The target was a transcriptional regulator of the AsnC family from Aliiruegeria, possibly a single domain of the full protein. The binding site lay along a helix, the loop after it and a neighbouring strand.

Target sequence: MNNCVFVQIRCAPGTTYEVADAIALREIHSELFSTSGEYDLLLKLYVPEGADVGHYINENVACIPNVQRTLTTMTFRAF

Starting binder, a 124-residue nanobody: QVQLVESGGGLVQAGDSLTLSCAASGRTSGIFVMGWFRQHPGKEREFVASIFWRTGRTYYADSVKGRFTISRDDVKNMVYLQMNSLKPEDTAVYYCAADQRVRGIFSPENYDYWGQGTQVTVSS

This is the structural model for those sequences.
């Protein structure tokens, strides 16, 4: 059973599409939205059961060029 | 809804070149990626090439790198596949595909919209 987490992503100016492309190339179970405000993207991410959430995000999201900041929101329950 | 129409297929000799075209219509403003897949007789569709719509970045299957080039005309909402140095093993039905969501690009299940396909036959 996958854990669902949300990752807000701030991109270097003018690079949001490049970051979105890079996320698509990871071939991970996720959905991605553009957003307004302090962050540029909202990633709904399904972390594989048993995986370390922080490590998974670092390997698949935070390592991407032009990602300046991430804010991860853990979830406990879907209603 | 996005509608895709391929054209340009045909019968050619090994070593020849051929250009496929794909016209996109309907709700095209949200297209994230477009690509080409091909289906050999009795096989599943396999990835050929893709282009990210906003950035113009391109990706190719290893079997076609250096011979095929994908390009776009974003004013006309067209995608092209230039196929050079064609080989008999390139014989397949070629499908144009598009997706509006940010998902993977290499598997057919990641694309919501498909054309009807155009036959390319390369004789030896």
């Amino acid at each position: 059973m996958n854990n669902c987490v949300f990752v807000q992503i701030r991109c270097a100016p003018g690079t949001t599409y490049e970051v979105a492309d890079a996320i698509a190339l990871r071939e991970i179970h996720s959905e991605l939205f553009s957003t307004s405000g302090e962050y540029d993207l909202l990633l709904k991410l399904y972390v594989p059961e048993g995986a370390d959430v922080g490590h998974y995000i670092n390997e698949n999201v935070a390592c991407i060029p032009n990602v300046q900041r991430t804010l991860t929101t853990m979830t406990f329950r879907a209603f | 809804q996005v509608q895709l129409v391929e054209s340009g297929g045909g019968l050619v000799q090994a070593g020849d070149s051929l250009t496929l075209s794909c016209a996109a219509s309907g709700r095209t403003s949200g297209i994230f990626v477009m690509g080409w897949f091909r289906q050999h007789p009795g096989k599943e569709r396999e990835f050929v090439a893709s282009i990210f719509w906003r950035t113009g970045r391109t990706y190719y299957a290893d079997s076609v790198k250096g011979r095929f080039t994908i390009s776009r005309d974003d004013v006309k909402n067209m995608v092209y596949l230039q196929m050079n140095s064609l080989k008999p093993e390139d014989t397949a039905v070629y499908y144009c595909a598009a997706d509006q969501r940010v998902r993977g690009i290499f598997s057919p299940e990641n694309y919501d919209y498909w054309g009807q396909g155009t036959q390319v036959t390369v004789s030896s």

Residues are numbered sequentially along each chain, without an antibody numbering scheme. All structures and changes in binding were computed, and none was checked by experiment.

At the start, binder F32 in CDR1 lay against target A20, D21 and A24. CDR2 covered the helix from Y17 to L25, and CDR3 reached A24, L25, E27 and L32. Each variant was made from the best design so far, called the reference, and compared with it. Mutations always refer to the binder.

## Variant 1: R57N/G104F

Under R57N/G104F, predicted binding was far better. In CDR2, R57 had only grazed target E18, whereas asparagine hydrogen-bonded to E18 and D21. In CDR3, G104 had hardly reached target A24 and E27, whereas phenylalanine lay against L25, R26 and E27. Binder I105 and F106 lost their backbone hydrogen bonds to E27, while I105 gained one to the backbone of A24.

A short hydrogen-bond donor suits nearby carboxylates, and a ring can bury surface that glycine leaves open, but this variant could not divide the credit. Both mutations were carried forward.

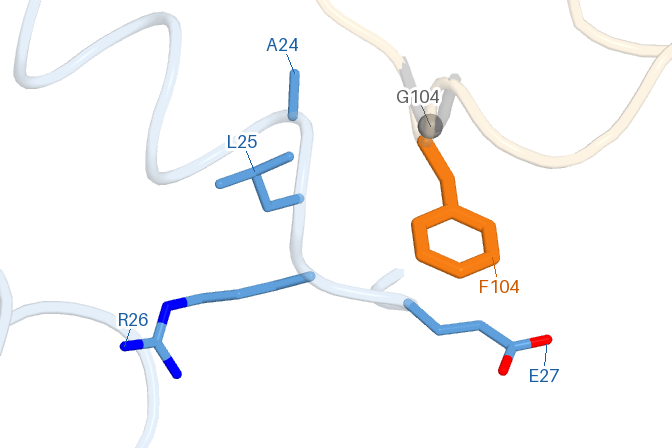
G104F beside target A24, L25, R26 and E27, with the old side chain gray, the new one orange and target residues blue. The close-ups each come from a single predicted structure, whose polar contacts are dashed; the text goes by what most predictions agree on, which may be fewer bonds.

## Variant 2: R103F

R103F sharply reduced predicted binding relative to the reference. This CDR3 arginine had only brushed target A24, yet with phenylalanine the binder could not be placed reliably. The contacts did not explain so large an effect, and R103 was kept.

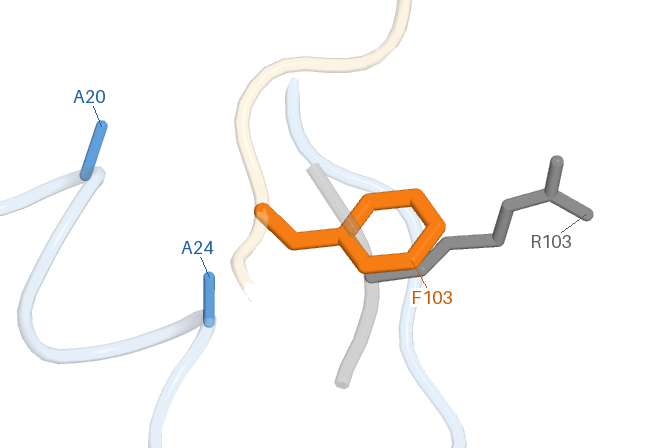
R103F overlaid on the reference pose, near target A20 and A24.

## Variant 3: F104E

The F104E form was predicted to grip the target less tightly. Glutamate gave up the ring's packing against target L25, R26 and E27 and merely skimmed A24, R26 and I28. Binder V102 also lost contact with A20 and A24. A flexible, charged side chain was probably a poor cover for this patch, so F104 stayed.

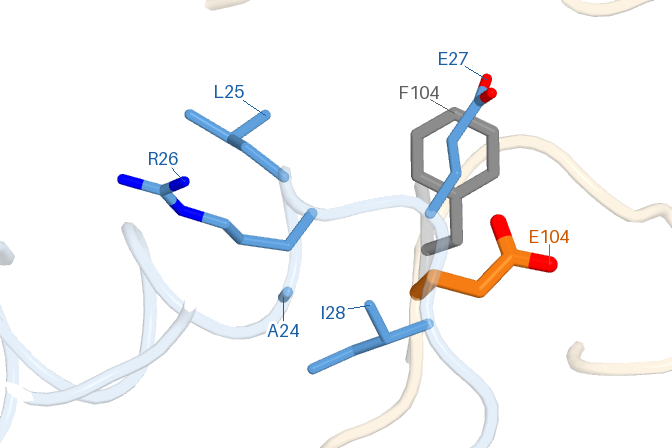
F104E with target residues A24 through I28.

## Variant 4: F52Y

With F52Y in place, the binder was predicted to fall far short of the reference. F52 in CDR2 had rested against target D21, A24 and L25, but the tyrosine variant yielded no dependable complex. Tyrosine adds only a hydroxyl, which may have lacked room or a hydrogen-bond partner. The mutation was dropped.

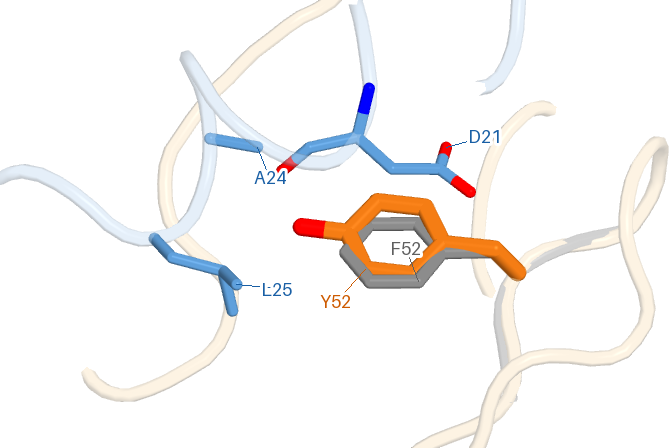
F52Y superimposed on the reference pose, with target D21, A24 and L25.

## Variant 5: R54K/T55R

Under R54K/T55R, both in CDR2, computed binding was worse. Lysine still touched target Y17 but lacked the hydrogen bond R54 had made to it. Arginine at 55 replaced threonine's hydrogen bond to target D21 with salt bridges to E18 and D21, while binder N57 lost its bonds to both. The long arginine may have displaced N57, and exposed salt bridges often gain little over contact with water. Neither mutation was kept.

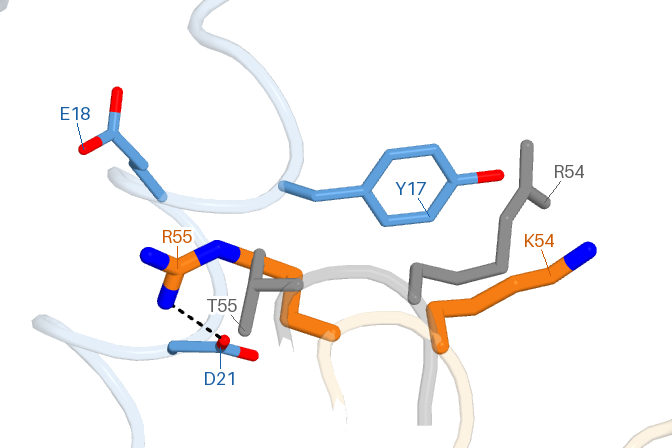
R54K/T55R facing target Y17, E18 and D21.

## Variant 6: R103F/F104L

What R103F/F104L did to modelled binding was reduce it greatly. The reference had R103 just reaching target A24 and F104 covering L25 through E27, while the variant had no trustworthy placement. R103F alone had already done the same, so the leucine's role could not be judged. Both were discarded.

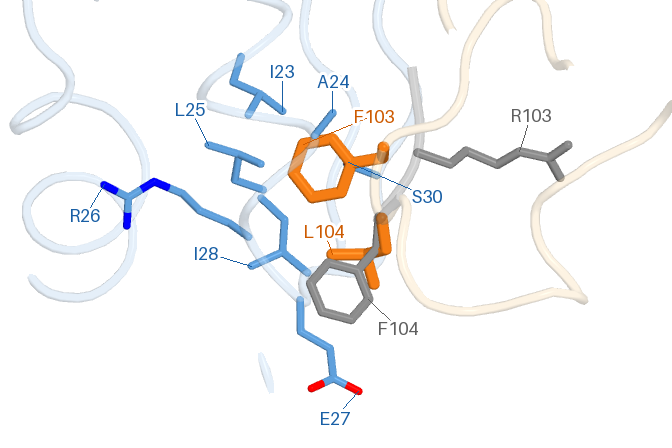
R103F/F104L overlaid on the reference pose, along target I23 through I28 and S30.

## Variant 7: F32Y/F104N

The F32Y/F104N form was expected to hold the target far less tightly. Binder F32 had covered target A20 and A24, and F104 had covered L25 through E27. No convincing complex emerged for the variant. Both mutations put polar groups where plain rings had packed, so either could have been responsible, and neither was retained.

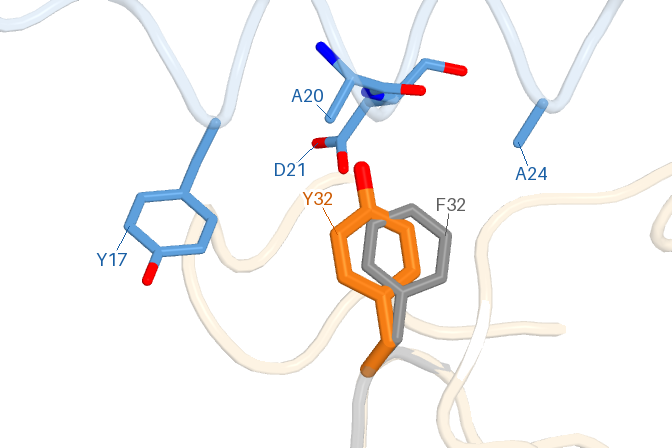
F32Y laid onto the reference pose, beside target Y17, A20, D21 and A24.

## Variant 8: F104L/I105S

With F104L/I105S, the binder trailed the reference badly in the prediction, and its position on the target was uncertain. I105 had lain against target A24 and L25 and bonded to the backbone of A24. Serine can make the same backbone bond but offers little nonpolar surface. Since the neighbouring ring was removed too, the causes could not be separated. The reference stood.

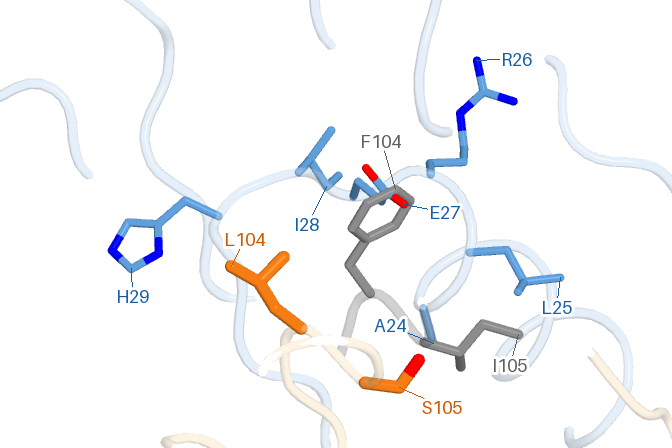
F104L/I105S with target residues A24 through H29.

## Variant 9: R54V

Under R54V, predicted binding was better. Arginine had both touched and hydrogen-bonded to target Y17, and valine kept only the packing. The contacts alone did not explain the gain, though a compact side chain may meet the tyrosine ring at less cost than a long, charged one that must be immobilized. R54V joined R57N and G104F in the new reference.

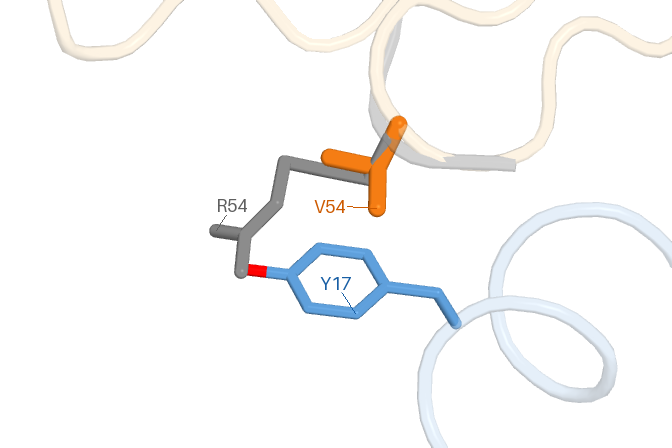
R54V next to target Y17.

## Variant 10: V102F

Relative to the new reference, V102F reduced computed binding. This CDR3 valine had nestled among target A20, I23, A24 and L32. Phenylalanine kept L32 and reached Y17 and F33, but lost the other helix contacts. The ring was probably too large for the niche between helix and strand, and V102 was retained.

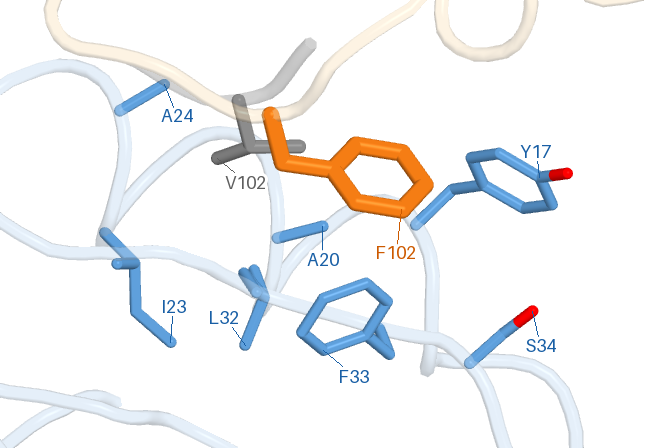
V102F among target Y17, A20, I23, A24, L32, F33 and S34.

## Variant 11: F104L

The F104L form was predicted to bind far less tightly. Leucine touched target L25, R26 and E27 just as phenylalanine had, so the identity of the partners did not account for the loss. A broad, flat ring may fit this surface more closely than a branched side chain. The mutation was not adopted.

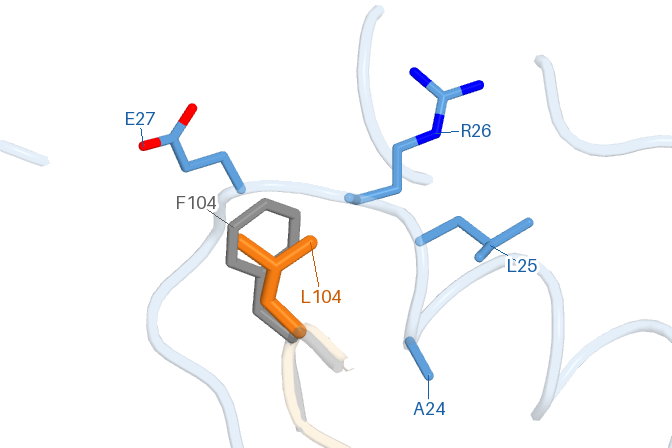
F104L against target A24, L25, R26 and E27.

## Variant 12: F106Q

With F106Q in place, the binder appeared to roughly match the reference in predicted binding. F106 in CDR3 had touched target L25, whereas glutamine made no lasting contact. That contact seemed dispensable, perhaps because binder F52, Y59, F104 and I105 also surrounded L25. With nothing gained, F106 remained.

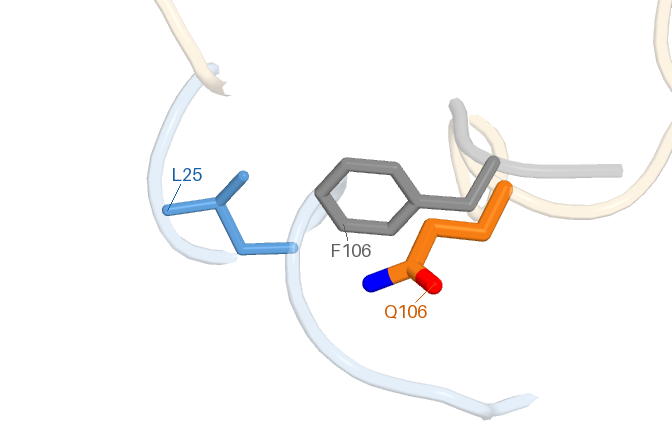
F106Q near target L25.

## Variant 13: F52P

Under F52P, modelled binding was much worse. Proline kept contact with target D21 but lost A24 and L25, and binder V102 came away from A20 and I23. Proline cannot span the same surface and may also have distorted CDR2. Together with F52Y, this suggested a close fit around phenylalanine, which was kept.

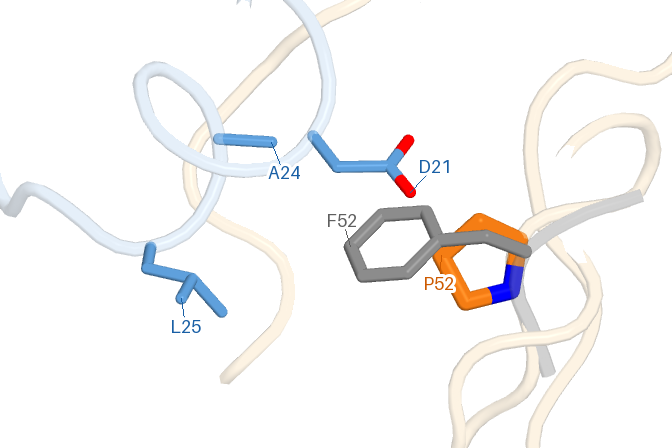
F52P opposite target D21, A24 and L25.

## Variant 14: F104G

Restoring the original glycine with F104G greatly reduced predicted binding. Packing against target L25 through E27 gave way to faint contact with A24 and E27. Binder I105 and F106 regained their backbone bonds to E27, but I105 lost its bond to A24, and V102 lost A20 and I23. This reversion isolated the ring's contribution and suggested that it also helped seat the rest of CDR3. F104 stayed.

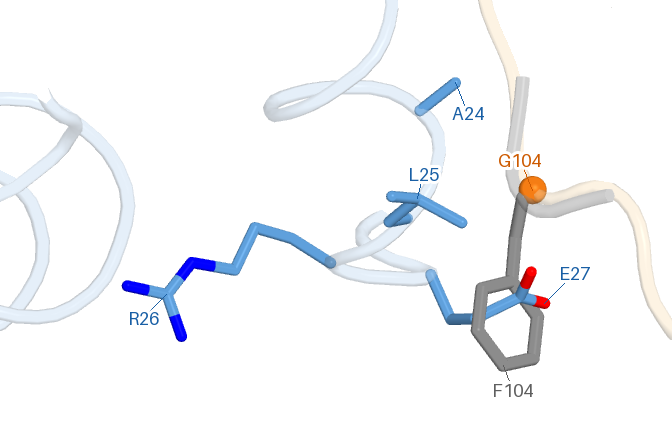
F104G with target A24, L25, R26 and E27.

## Variant 15: V54P/Y59W

The V54P/Y59W form was computed to grip less tightly. Both CDR2 positions kept their partners, target Y17 for residue 54 and target L25 for residue 59, so the contacts offered no explanation. Backbone strain from proline or crowding by tryptophan was possible. Neither was carried forward.

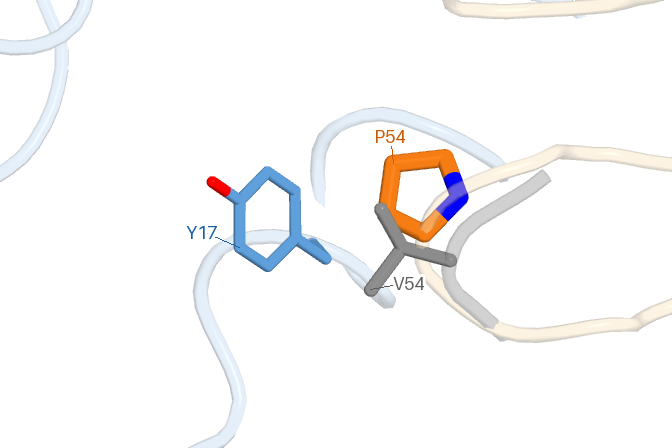
V54P beside target Y17.

## Variant 16: F32W

With F32W, the binder was predicted to underperform the reference by a wide margin. Phenylalanine had covered target A20 and A24, whereas tryptophan met A20 and D21. Binder V102 also lost A20 and I23, suggesting that the larger ring disturbed the neighbouring CDR3. The mutation was rejected.

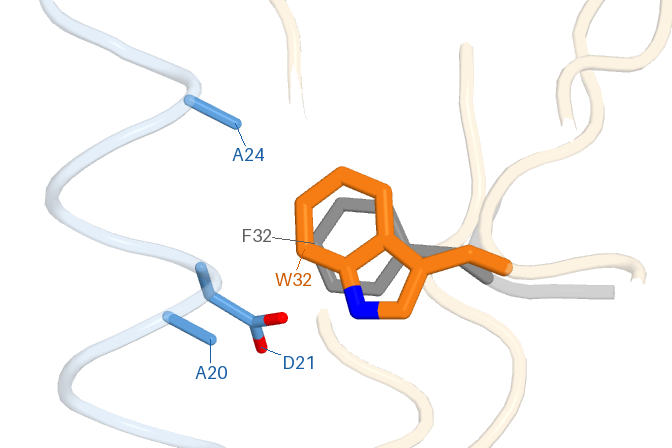
F32W against target A20, D21 and A24.

## Variant 17: N57L/R103W

Under N57L/R103W, predicted binding was far worse, and no reliable arrangement was found. Leucine's side chain could not replace the hydrogen bonds from N57 to target E18 and D21. Tryptophan also put a ring where R103 had grazed target A24, recalling R103F. Either change might have sufficed, and both were dropped.

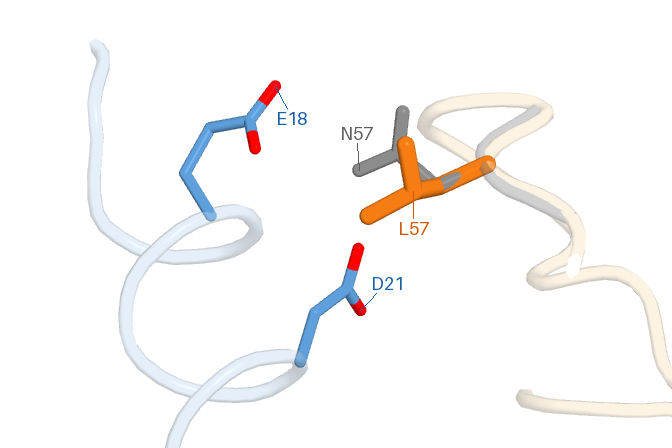
N57L superimposed on the reference pose, near target E18 and D21.

## Variant 18: R103Y/F104R

R103Y/F104R cut computed binding steeply. Residue 103 moved from the edge of target A24 to H29 and S30, while residue 104 left L25 and R26 to lie along E27, I28 and H29. Binder I105 lost its backbone bond to A24. CDR3 seemed to have shifted away from the helix without its new contacts compensating, so neither mutation was kept.

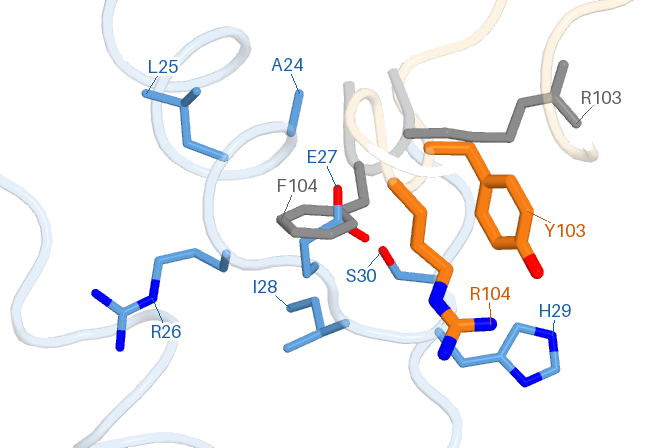
R103Y/F104R along target residues A24 through S30.

## Variant 19: F104S

The F104S form was expected to hold the target less tightly. Serine traded the ring's packing for a hydrogen bond to the backbone of target R26. Binder R101 and R103 reached target E31, and V102 bonded to the backbone of L32, but V102 lost A20 and I23, and binder T55 lost E18. The rearrangement may have offset part of the loss, which was smaller than with leucine or glycine. The reference was unchanged.

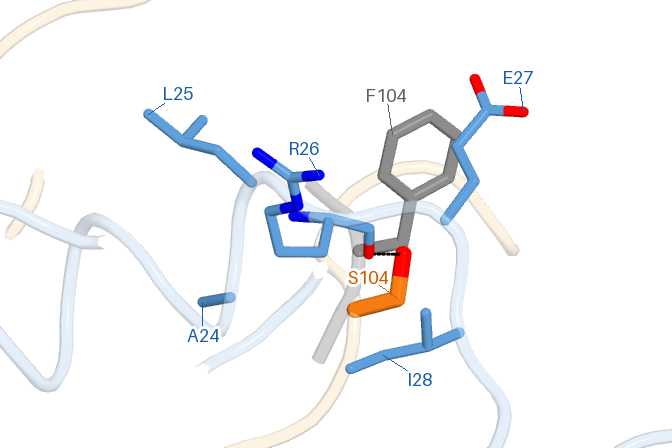
F104S with target residues A24 through I28.

## The final design and the target's preferences

The best design was variant 9, carrying R54V/R57N/G104F. It was predicted to bind far better than the starting nanobody, with a confidently modelled interface.

Final sequence: QVQLVESGGGLVQAGDSLTLSCAASGRTSGIFVMGWFRQHPGKEREFVASIFWVTGNTYYADSVKGRFTISRDDVKNMVYLQMNSLKPEDTAVYYCAADQRVRFIFSPENYDYWGQGTQVTVSS

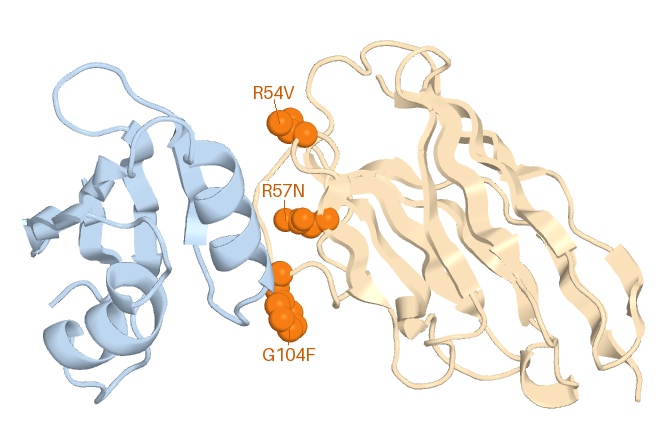
The whole final complex, with the target pale blue, the binder pale orange and side chains that differ from the start as orange spheres.

The predictions favored closely fitted nonpolar side chains around target A20, I23, A24 and L25. Binder positions 32 and 52 preferred phenylalanine, and 102 preferred a compact valine to a ring. At 104, phenylalanine across target L25, R26 and E27 outdid every alternative tried. Binder I105 and Y59 completed this surface, though neither was tested alone, and F106 appeared replaceable.

At the other end of the helix, the predictions favored valine over arginine at binder 54, against target Y17. The acidic target residues E18 and D21 were met by short, neutral hydrogen-bond donors, T55 and N57, although these positions were changed only in paired mutations.

The changes to avoid, by these predictions, were larger rings at 32 and 102, tyrosine or proline at 52, and loss of the ring at 104. Every variant with an aromatic residue in place of R103 also fared poorly, despite that arginine's slight contact with the target.